# Shaping a minibinder for an IrrE N-terminal-like domain

The binder covers a surface of strands and loops with a helix alongside, where hydrophobic and aromatic side chains lie among a few charged ones. This surface belongs to an IrrE N-terminal-like domain-containing protein from Gammaproteobacteria, and the sequence shown may be just one domain of it.

Target sequence: MRVLEAYETSVGYSWTLTSRLADMLEKSKLIYGERDKSFTVLGIEFEENGPQVWYPFSSEYIAIQLSNHSKDDMICGCYELAHESVHLLSPLGKRGANVLEEGLATKFAIDYVHQEFNHIQNVSVKSYQLAHDLVCELLKLDEFAIKKLRVDEPVISEFTPNLLLKHYPTLDVAVANELCNTFDRNAT

The binder has 63 residues and three helices, and starts as: MTEEEIKKEGREAAEELIKAKKEGREPPKQSPPLYRYYFSGKLTKEQREIMGKKFMEVVEELK

The predicted pose of the binder on its target:
Amino acid sequence: MRVLEAYETSVGYSWTLTSRLADMLEKSKLIYGERDKSFTVLGIEFEENGPQVWYPFSSEYIAIQLSNHSKDDMICGCYELAHESVHLLSPLGKRGANVLEEGLATKFAIDYVHQEFNHIQNVSVKSYQLAHDLVCELLKLDEFAIKKLRVDEPVISEFTPNLLLKHYPTLDVAVANELCNTFDRNAT
Amino acid sequence: MTEEEIKKEGREAAEELIKAKKEGREPPKQSPPLYRYYFSGKLTKEQREIMGKKFMEVVEELK
């Protein structure tokens, strides 16, 4: 399967989803801060109900599950993988992410496939589009906001509106409140 | 695969992970036992459970 195995091209060996994940983790480190390395990333698999993160053995072990469509589509695979890679920064183990974390994951994925493939990704699910737009309101104030906030609270999905407004007092209070709510894919 | 073969792969994955941690390295993101078997889609649910249980037993043993 080409997405998991490197092959030779005229300019060197091809990318794999594993090498793409390494690239994504390095990029997210630079803008969002260090990932919580007490969680061990075991690998990538394909799952009918993907994309998602999954905890195969215990809550300290993480695998990324990608959709079966990603088996033969590197751009689709990178979009899904980049989204899930943001969940590796501060994993919850057993709890759902907040709106901020899901919006950040969506923004990172859009930016990644645009930068690497010149691909313009549409967000087909309204809840993810809204989460993306809300997080962009924060990032307009400071593109490194997540990294700075994580000095005080390392876990993105534990951010509170008070934490956001303490560091970014010009942020709309309604936006701060929405960002810190638990994400519901089926909302709105 | 036999149950013994599955347990061997579970042990090898755990040994590789613990060795990396003891050496201060990040564990590989797709070690061969996990890539070839656990995440391959080729194991039954029962086989994955056997492999995962063995993996965790060995991790606890080696700490």
């Amino acid at each position: 399967m080409r997405v998991l195995e490197a092959y030779e091209t005229s300019v060197g060996y091809s990318w794999t989803l594993t090498s793409r994940l390494a690239d994504m983790l390095e990029k997210s480190k630079l803008i969002y801060g260090e990932r919580d390395k007490s969680f061990t990333v075991l690998g990538i698999e394909f799952e009918e109900n993907g994309p998602q993160v999954w905890y195969p053995f215990s809550s300290e072990y993480i695998a990324i599950q990608l959709s079966n469509h990603s088996k033969d589509d590197m751009i689709c695979g990178c979009y899904e993988l980049a989204h899930e890679s943001v969940h590796l920064l501060s994993p919850l183990g057993k709890r759902g992410a907040n709106v901020l974390e899901e919006g950040l994951a969506t923004k990172f994925a859009i930016d990644y496939v645009h930068q690497e493939f010149n691909h313009i990704q549409n967000v087909s699910v309204k809840s993810y589009q809204l989460a993306h737009d809300l997080v962009c309101e924060l990032l307009k104030l400071d593109e490194f906001a997540i990294k700075k906030l994580r000095v005080d609270e390392p876990v993105i999905s534990e951010f509170t509106p008070n934490l956001l407004l303490k560091h970014y007092p010009t942020l709309d209070v309604a936006v701060a409140n929405e960002l810190c709510n638990t994400f519901d894919r089926n909302a709105t | 695969m036999t149950e013994e073969e599955i347990k061997k792969e579970g042990r090898e994955a755990a040994e590789e992970l613990i060795k990396a941690k003891k050496e201060g390295r990040e564990p590989p993101k797709q070690s061969p036992p996990l890539y070839r078997y656990y995440f391959s889609g080729k194991l039954t649910k029962e086989q994955r459970e056997i492999m995962g249980k063995k993996f965790m037993e060995v991790v606890e043993e080696l700490k």

Every structure and binding outcome here is computed, not measured. Each trial mutates the best design so far.

## The binder's C-terminus and helical face

What happens with K to R at position 63, the binder's last residue? Predicted affinity falls. K63 has no lasting contact with the target, and the variant cannot be placed reliably, so the contacts offer no explanation.

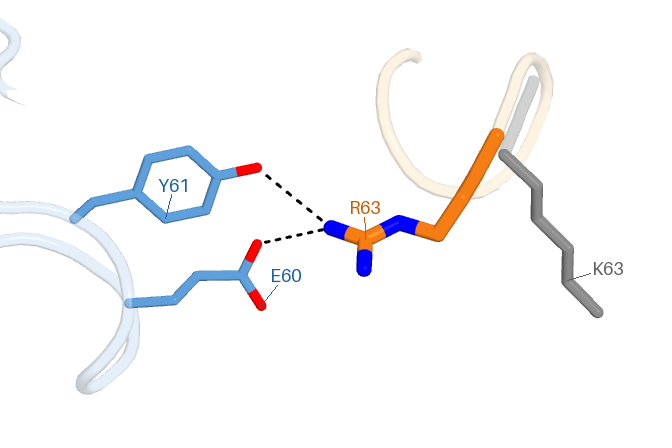
K to R at position 63 near target E60 and Y61, with the old side chain gray, the new one orange and target residues blue. Throughout, dashed lines are the polar contacts of just the one model drawn; the text follows the consensus of the predictions, so the two can differ.

How do L to E at position 17, in helix 1, and F to Y at position 55, in helix 3, fare together? Predicted affinity falls sharply. Both original residues rest against target Y61, and binder F55 also meets target F57. The variant has no dependable pose, but added charge and a hydroxyl probably suit this aromatic patch poorly.

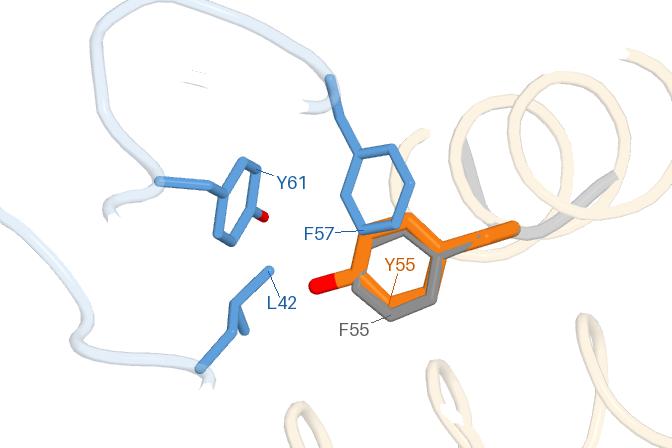
F to Y at position 55, overlaid on the earlier pose, with target L42, F57 and Y61.

What about Q to E at loop position 30, with V to L at position 59 in helix 3? There is a large fall in predicted affinity, and the binder's placement becomes uncertain. Binder Q30 lies against target G43 and hydrogen-bonds to target T18 and the I44 backbone, while binder V59 only grazes target Y61. Glutamate lacks glutamine's hydrogen-bond donor, which may matter, though either mutation could contribute.

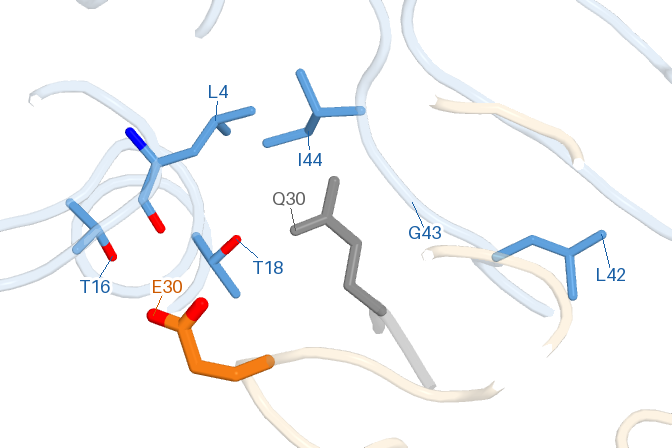
Q to E at position 30, overlaid on the earlier pose, with target T18, G43 and I44.

What follows from L to H at position 17 and R to V at position 48, in helix 3? Predicted affinity falls steeply, with no reliable pose. Binder R48 forms a salt bridge with target E45 and leans on target W54, roles a short, neutral valine is unlikely to fill. Histidine is also more polar than the leucine beside target Y61.

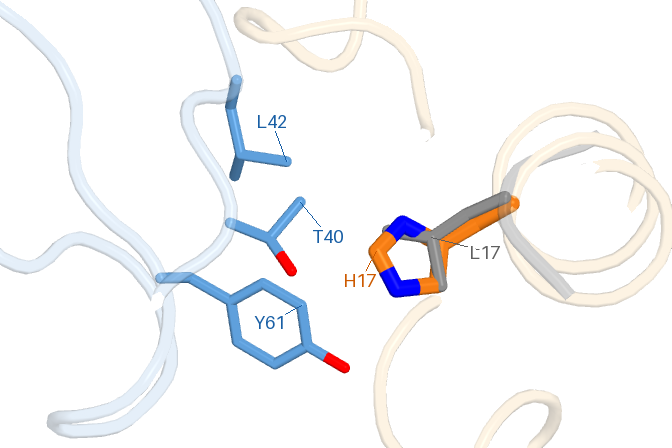
L to H at position 17, overlaid on the earlier pose, with target T40, L42 and Y61.

How does the design take R to M at position 48 and F to M at position 55? Predicted affinity falls a long way, and no clear pose emerges. Methionine has neither a charge for target E45 nor a ring for target F57 and Y61, and either loss could matter.

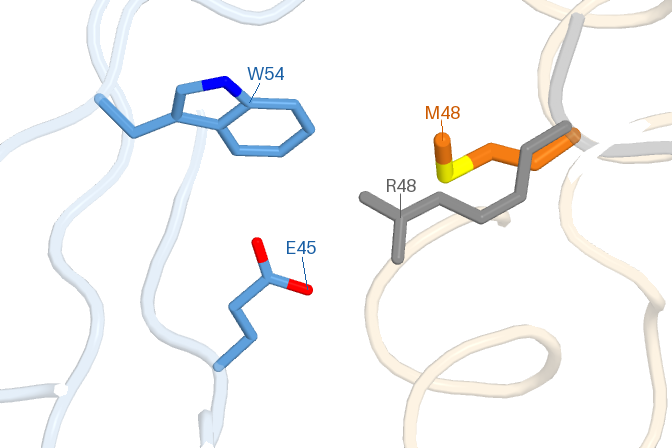
R to M at position 48, overlaid on the earlier pose, with target E45 and W54.

What comes of Q to I at position 30 and F to N at position 39, in helix 2? A steep fall in predicted affinity follows, leaving the pose unresolved. Binder F39 covers target L42, G43, E45 and A63, which a small, polar asparagine probably cannot do. Isoleucine also gives up glutamine's side-chain hydrogen bonds.

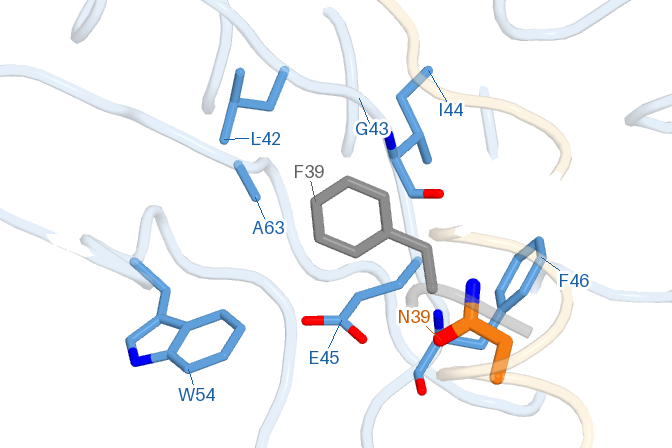
F to N at position 39, overlaid on the earlier pose, with target L42, G43, E45 and A63.

And R to V at position 48, paired with F to W at position 55? Predicted affinity again falls sharply, without a trustworthy pose. Valine cannot form the salt bridge to target E45, and tryptophan may crowd target F57 and Y61, but their effects cannot be separated.

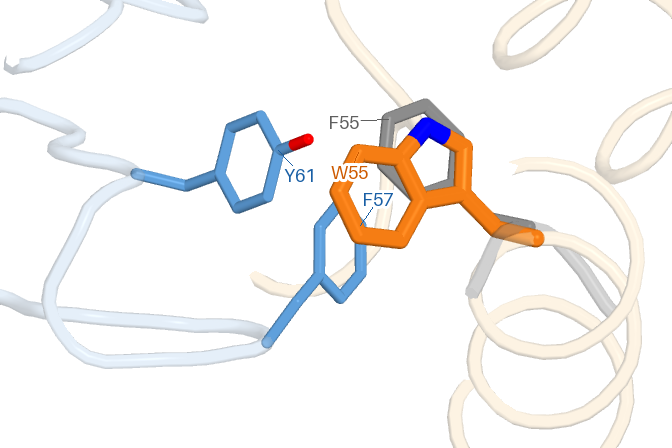
F to W at position 55, overlaid on the earlier pose, with target F57 and Y61.

## The binder's long loop and second helix

What do E to V at position 9, in helix 1, and K to R at loop position 29 do? Predicted affinity holds about level, and neither is kept. Position 9 has no stable target contact in either form. Binder K29 touches target L21 and L25 and shares a backbone hydrogen bond with target G43, all of which arginine loses. The binder shifts, and gains such as its Y35 meeting target T18 and G43 may offset losses such as its L17 leaving target Y61.

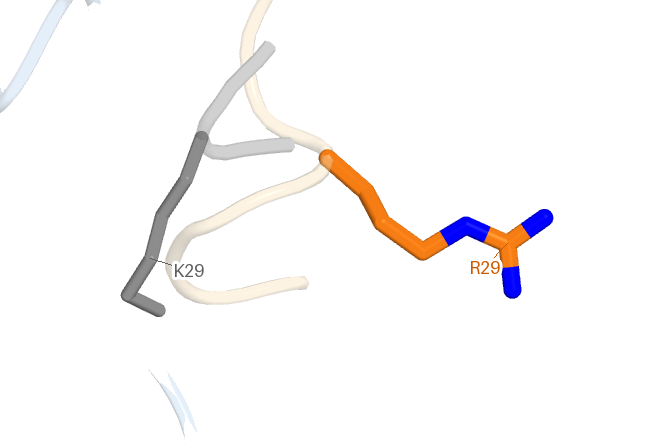
K to R at position 29, with the old binder overlaid on the new pose and no target residue close enough to draw.

Where do Y to F at position 35, in helix 2, and F to S at position 55 lead? Predicted affinity falls heavily, and the pose is uncertain. Binder Y35 touches target L4, and phenylalanine retains its ring. Serine removes the ring that meets target F57 and Y61, making it the likelier cause, though it is not tested alone.

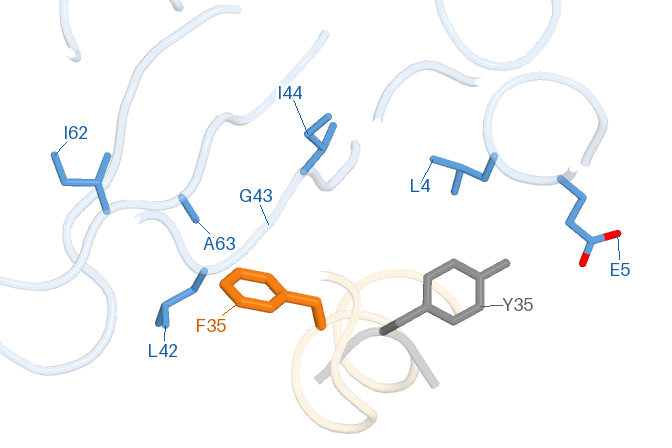
Y to F at position 35, overlaid on the earlier pose, with target L4, E5 and L42.

What does L to I at position 34, in helix 2, do alone? It brings a large fall in predicted affinity. Binder L34 sits against target L42, while the variant has no reliable placement. Isoleucine is the same size but branches nearer the backbone, which may disturb the helix or its fit.

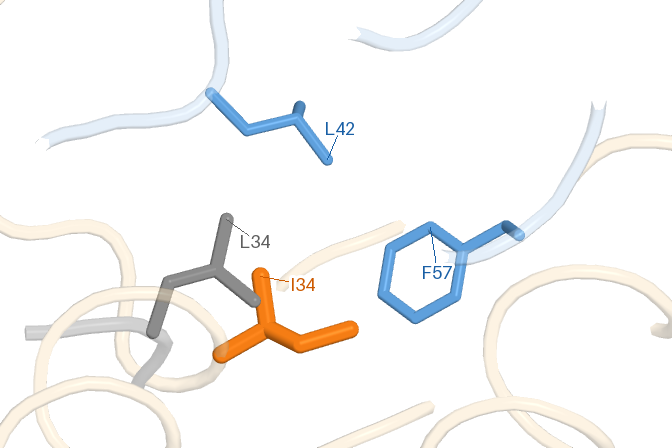
L to I at position 34, overlaid on the earlier pose, with target L42 and F57.

What about L to F at position 34? Predicted affinity rises, and this variant replaces the starting sequence as the best design so far. Binder F34 keeps the contact with target L42 and also reaches target F57, although binder K29 leaves target L21. A flat ring seems to span these two hydrophobic residues better than leucine or isoleucine can.

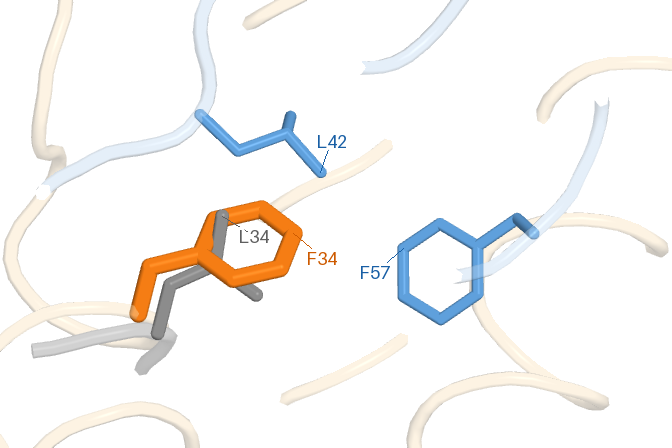
L to F at position 34, with target L42 and F57.

How does Q to E at position 30 fare by itself? Predicted affinity falls, so glutamine stays. Glutamate touches target T18 but loses the contact with target G43 and the hydrogen bond to the target's I44 backbone, plausibly because it cannot donate one. Binder Y35 takes over both interactions, while binder Y38 parts from target W54.

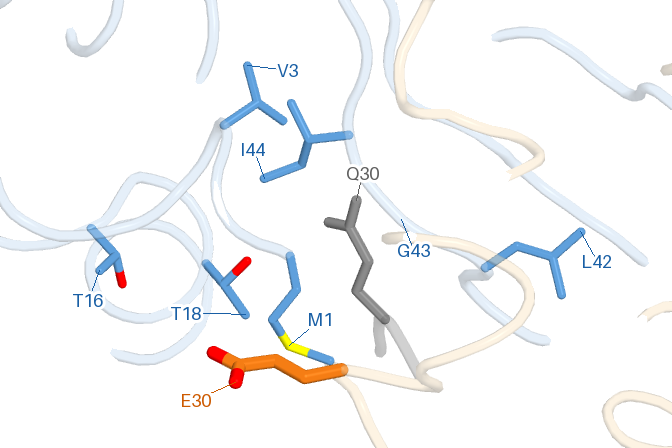
Q to E at position 30, with target T18, G43 and I44.

## Around the edges of the interface

What results from K to Y at position 29 together with K to R at position 63? Predicted affinity rises, and both are carried forward. Binder K29 touches target L25 but lies near the like-charged target R35. Tyrosine removes that likely repulsion and spreads over target L21, A22, L25 and V41, keeping the backbone bond to target G43.

Binder R63 adds a salt bridge to target E60 and a hydrogen bond to target Y61. Elsewhere, binder Y35 gains a hydrogen bond to target E5. Since R63 alone lowers the starting design's predicted affinity, its value may depend on context, and the credit belongs to the pair.

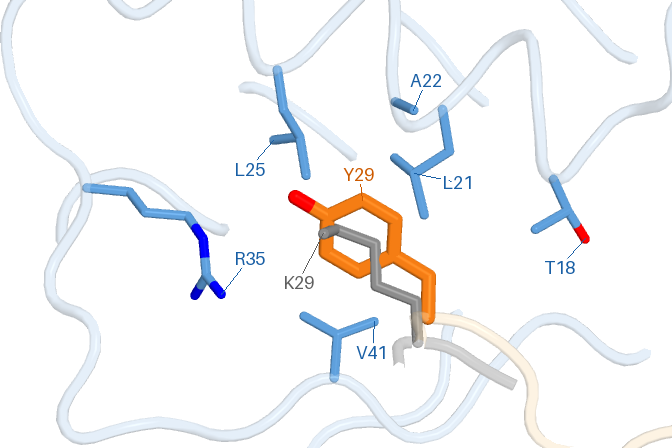
K to Y at position 29, with target L21, A22, L25, R35 and V41.

What is the effect of P to E at loop position 27? Predicted affinity falls, and proline stays. Glutamate keeps proline's contact with target T40, adding a salt bridge to target R35 and a hydrogen bond to the target's V41 backbone. But the pose shifts: binder E26 loses its own bridge to target R35, and binder P28 replaces Y29 against target L21 and A22. The new contacts seem to come at the expense of better ones.

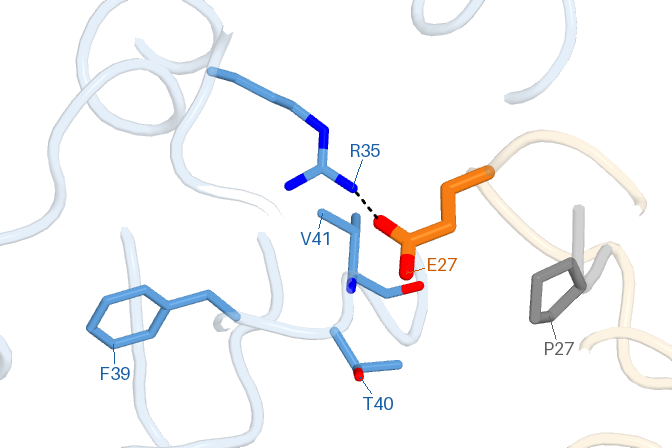
P to E at position 27, with the old binder overlaid on the new pose, beside target R35, T40 and V41.

How about Y to F at position 35 with M to F at position 51, in helix 3? A rise in predicted affinity makes this the best design so far. Binder F35 still touches target L4 but loses tyrosine's contacts with target E5, including the hydrogen bond. Position 51 has no persistent target contact before or after. The contacts do not explain the gain, and neither mutation is isolated.

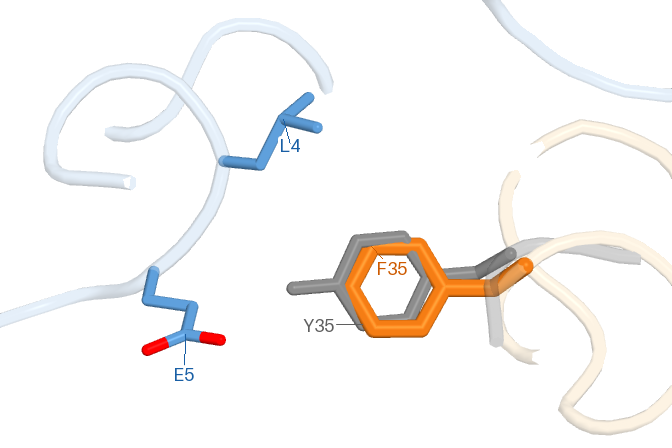
Y to F at position 35, with target L4 and E5.

What happens with Q to T at position 30 and R to K at position 48? Predicted affinity falls, and both are dropped. Threonine still touches target T18 but loses the hydrogen bond to it. Lysine keeps the salt bridge to target E45 but loses the contact with target W54, suggesting that arginine's broad, flat tip offers more than charge.

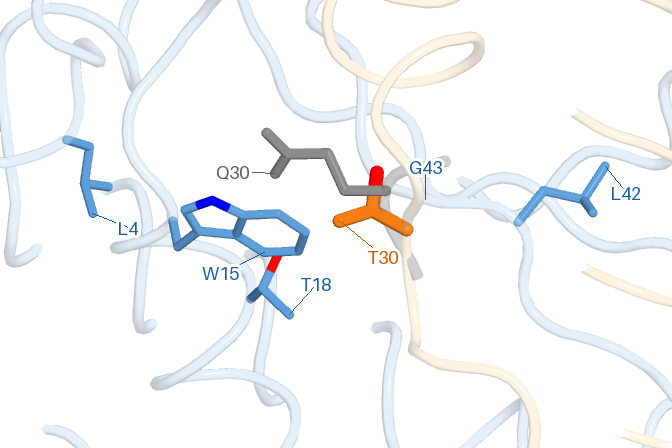
Q to T at position 30, with target T18, L42 and G43.

How does P to E at position 27 fare with binder F35 and F51 in place? Once more predicted affinity falls, and proline is retained. Glutamate makes the same contacts as before, binder E26 again loses target R35, and binder Y29 again yields target L21 and A22 to binder P28. Proline's rigidity may hold its neighbours in position.

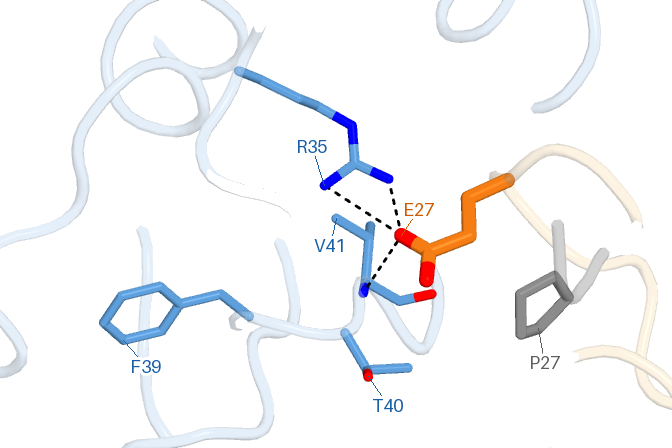
P to E at position 27, with the old binder overlaid on the new pose, near target R35, T40 and V41.

## The whole interface

The best design overall carries K to Y at position 29, L to F at position 34, Y to F at position 35, M to F at position 51 and K to R at position 63. Its predicted affinity is far above the starting design's, and its interface is modelled with confidence.

Final sequence: MTEEEIKKEGREAAEELIKAKKEGREPPYQSPPFFRYYFSGKLTKEQREIFGKKFMEVVEELR

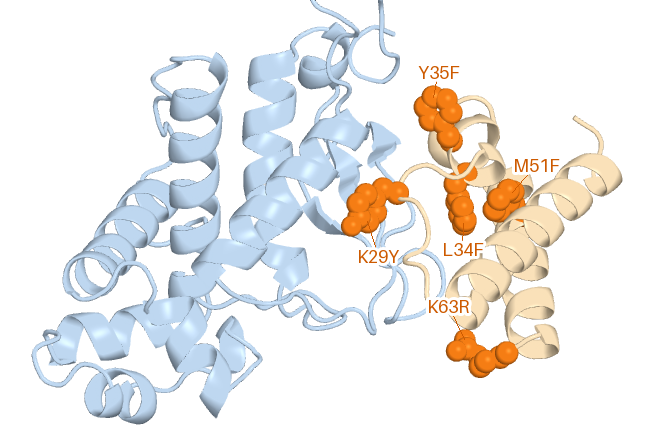
The final complex, with the target pale blue, the binder pale orange and the side chains that differ from the start as orange spheres.

The predictions favor a hydrophobic, largely aromatic centre. Binder F34 spans target L42 and F57, and binder F39 covers target L42 through E45 and A63. Binder L17, Y38, F55 and M56 gather around target F57 and Y61.

Around that centre, they favor a tyrosine at binder position 29 against the target's helix, a glutamine at 30 for hydrogen bonding, and a proline at 27, beside the binder's E26 as it pairs with target R35 and K37. Arginine at binder position 48 serves both target E45 and W54. Binder R63, which pairs with target E60, is supported only in combination, as are binder Y29, F35 and F51.

The predictions disfavor isoleucine at binder position 34 and glutamate at 27 or 30. Paired mutations also argue, less directly, against polar residues at 17 and 39 and against replacing binder R48 or F55. Above all, they favor extending the hydrophobic packing while leaving the existing salt bridges in place.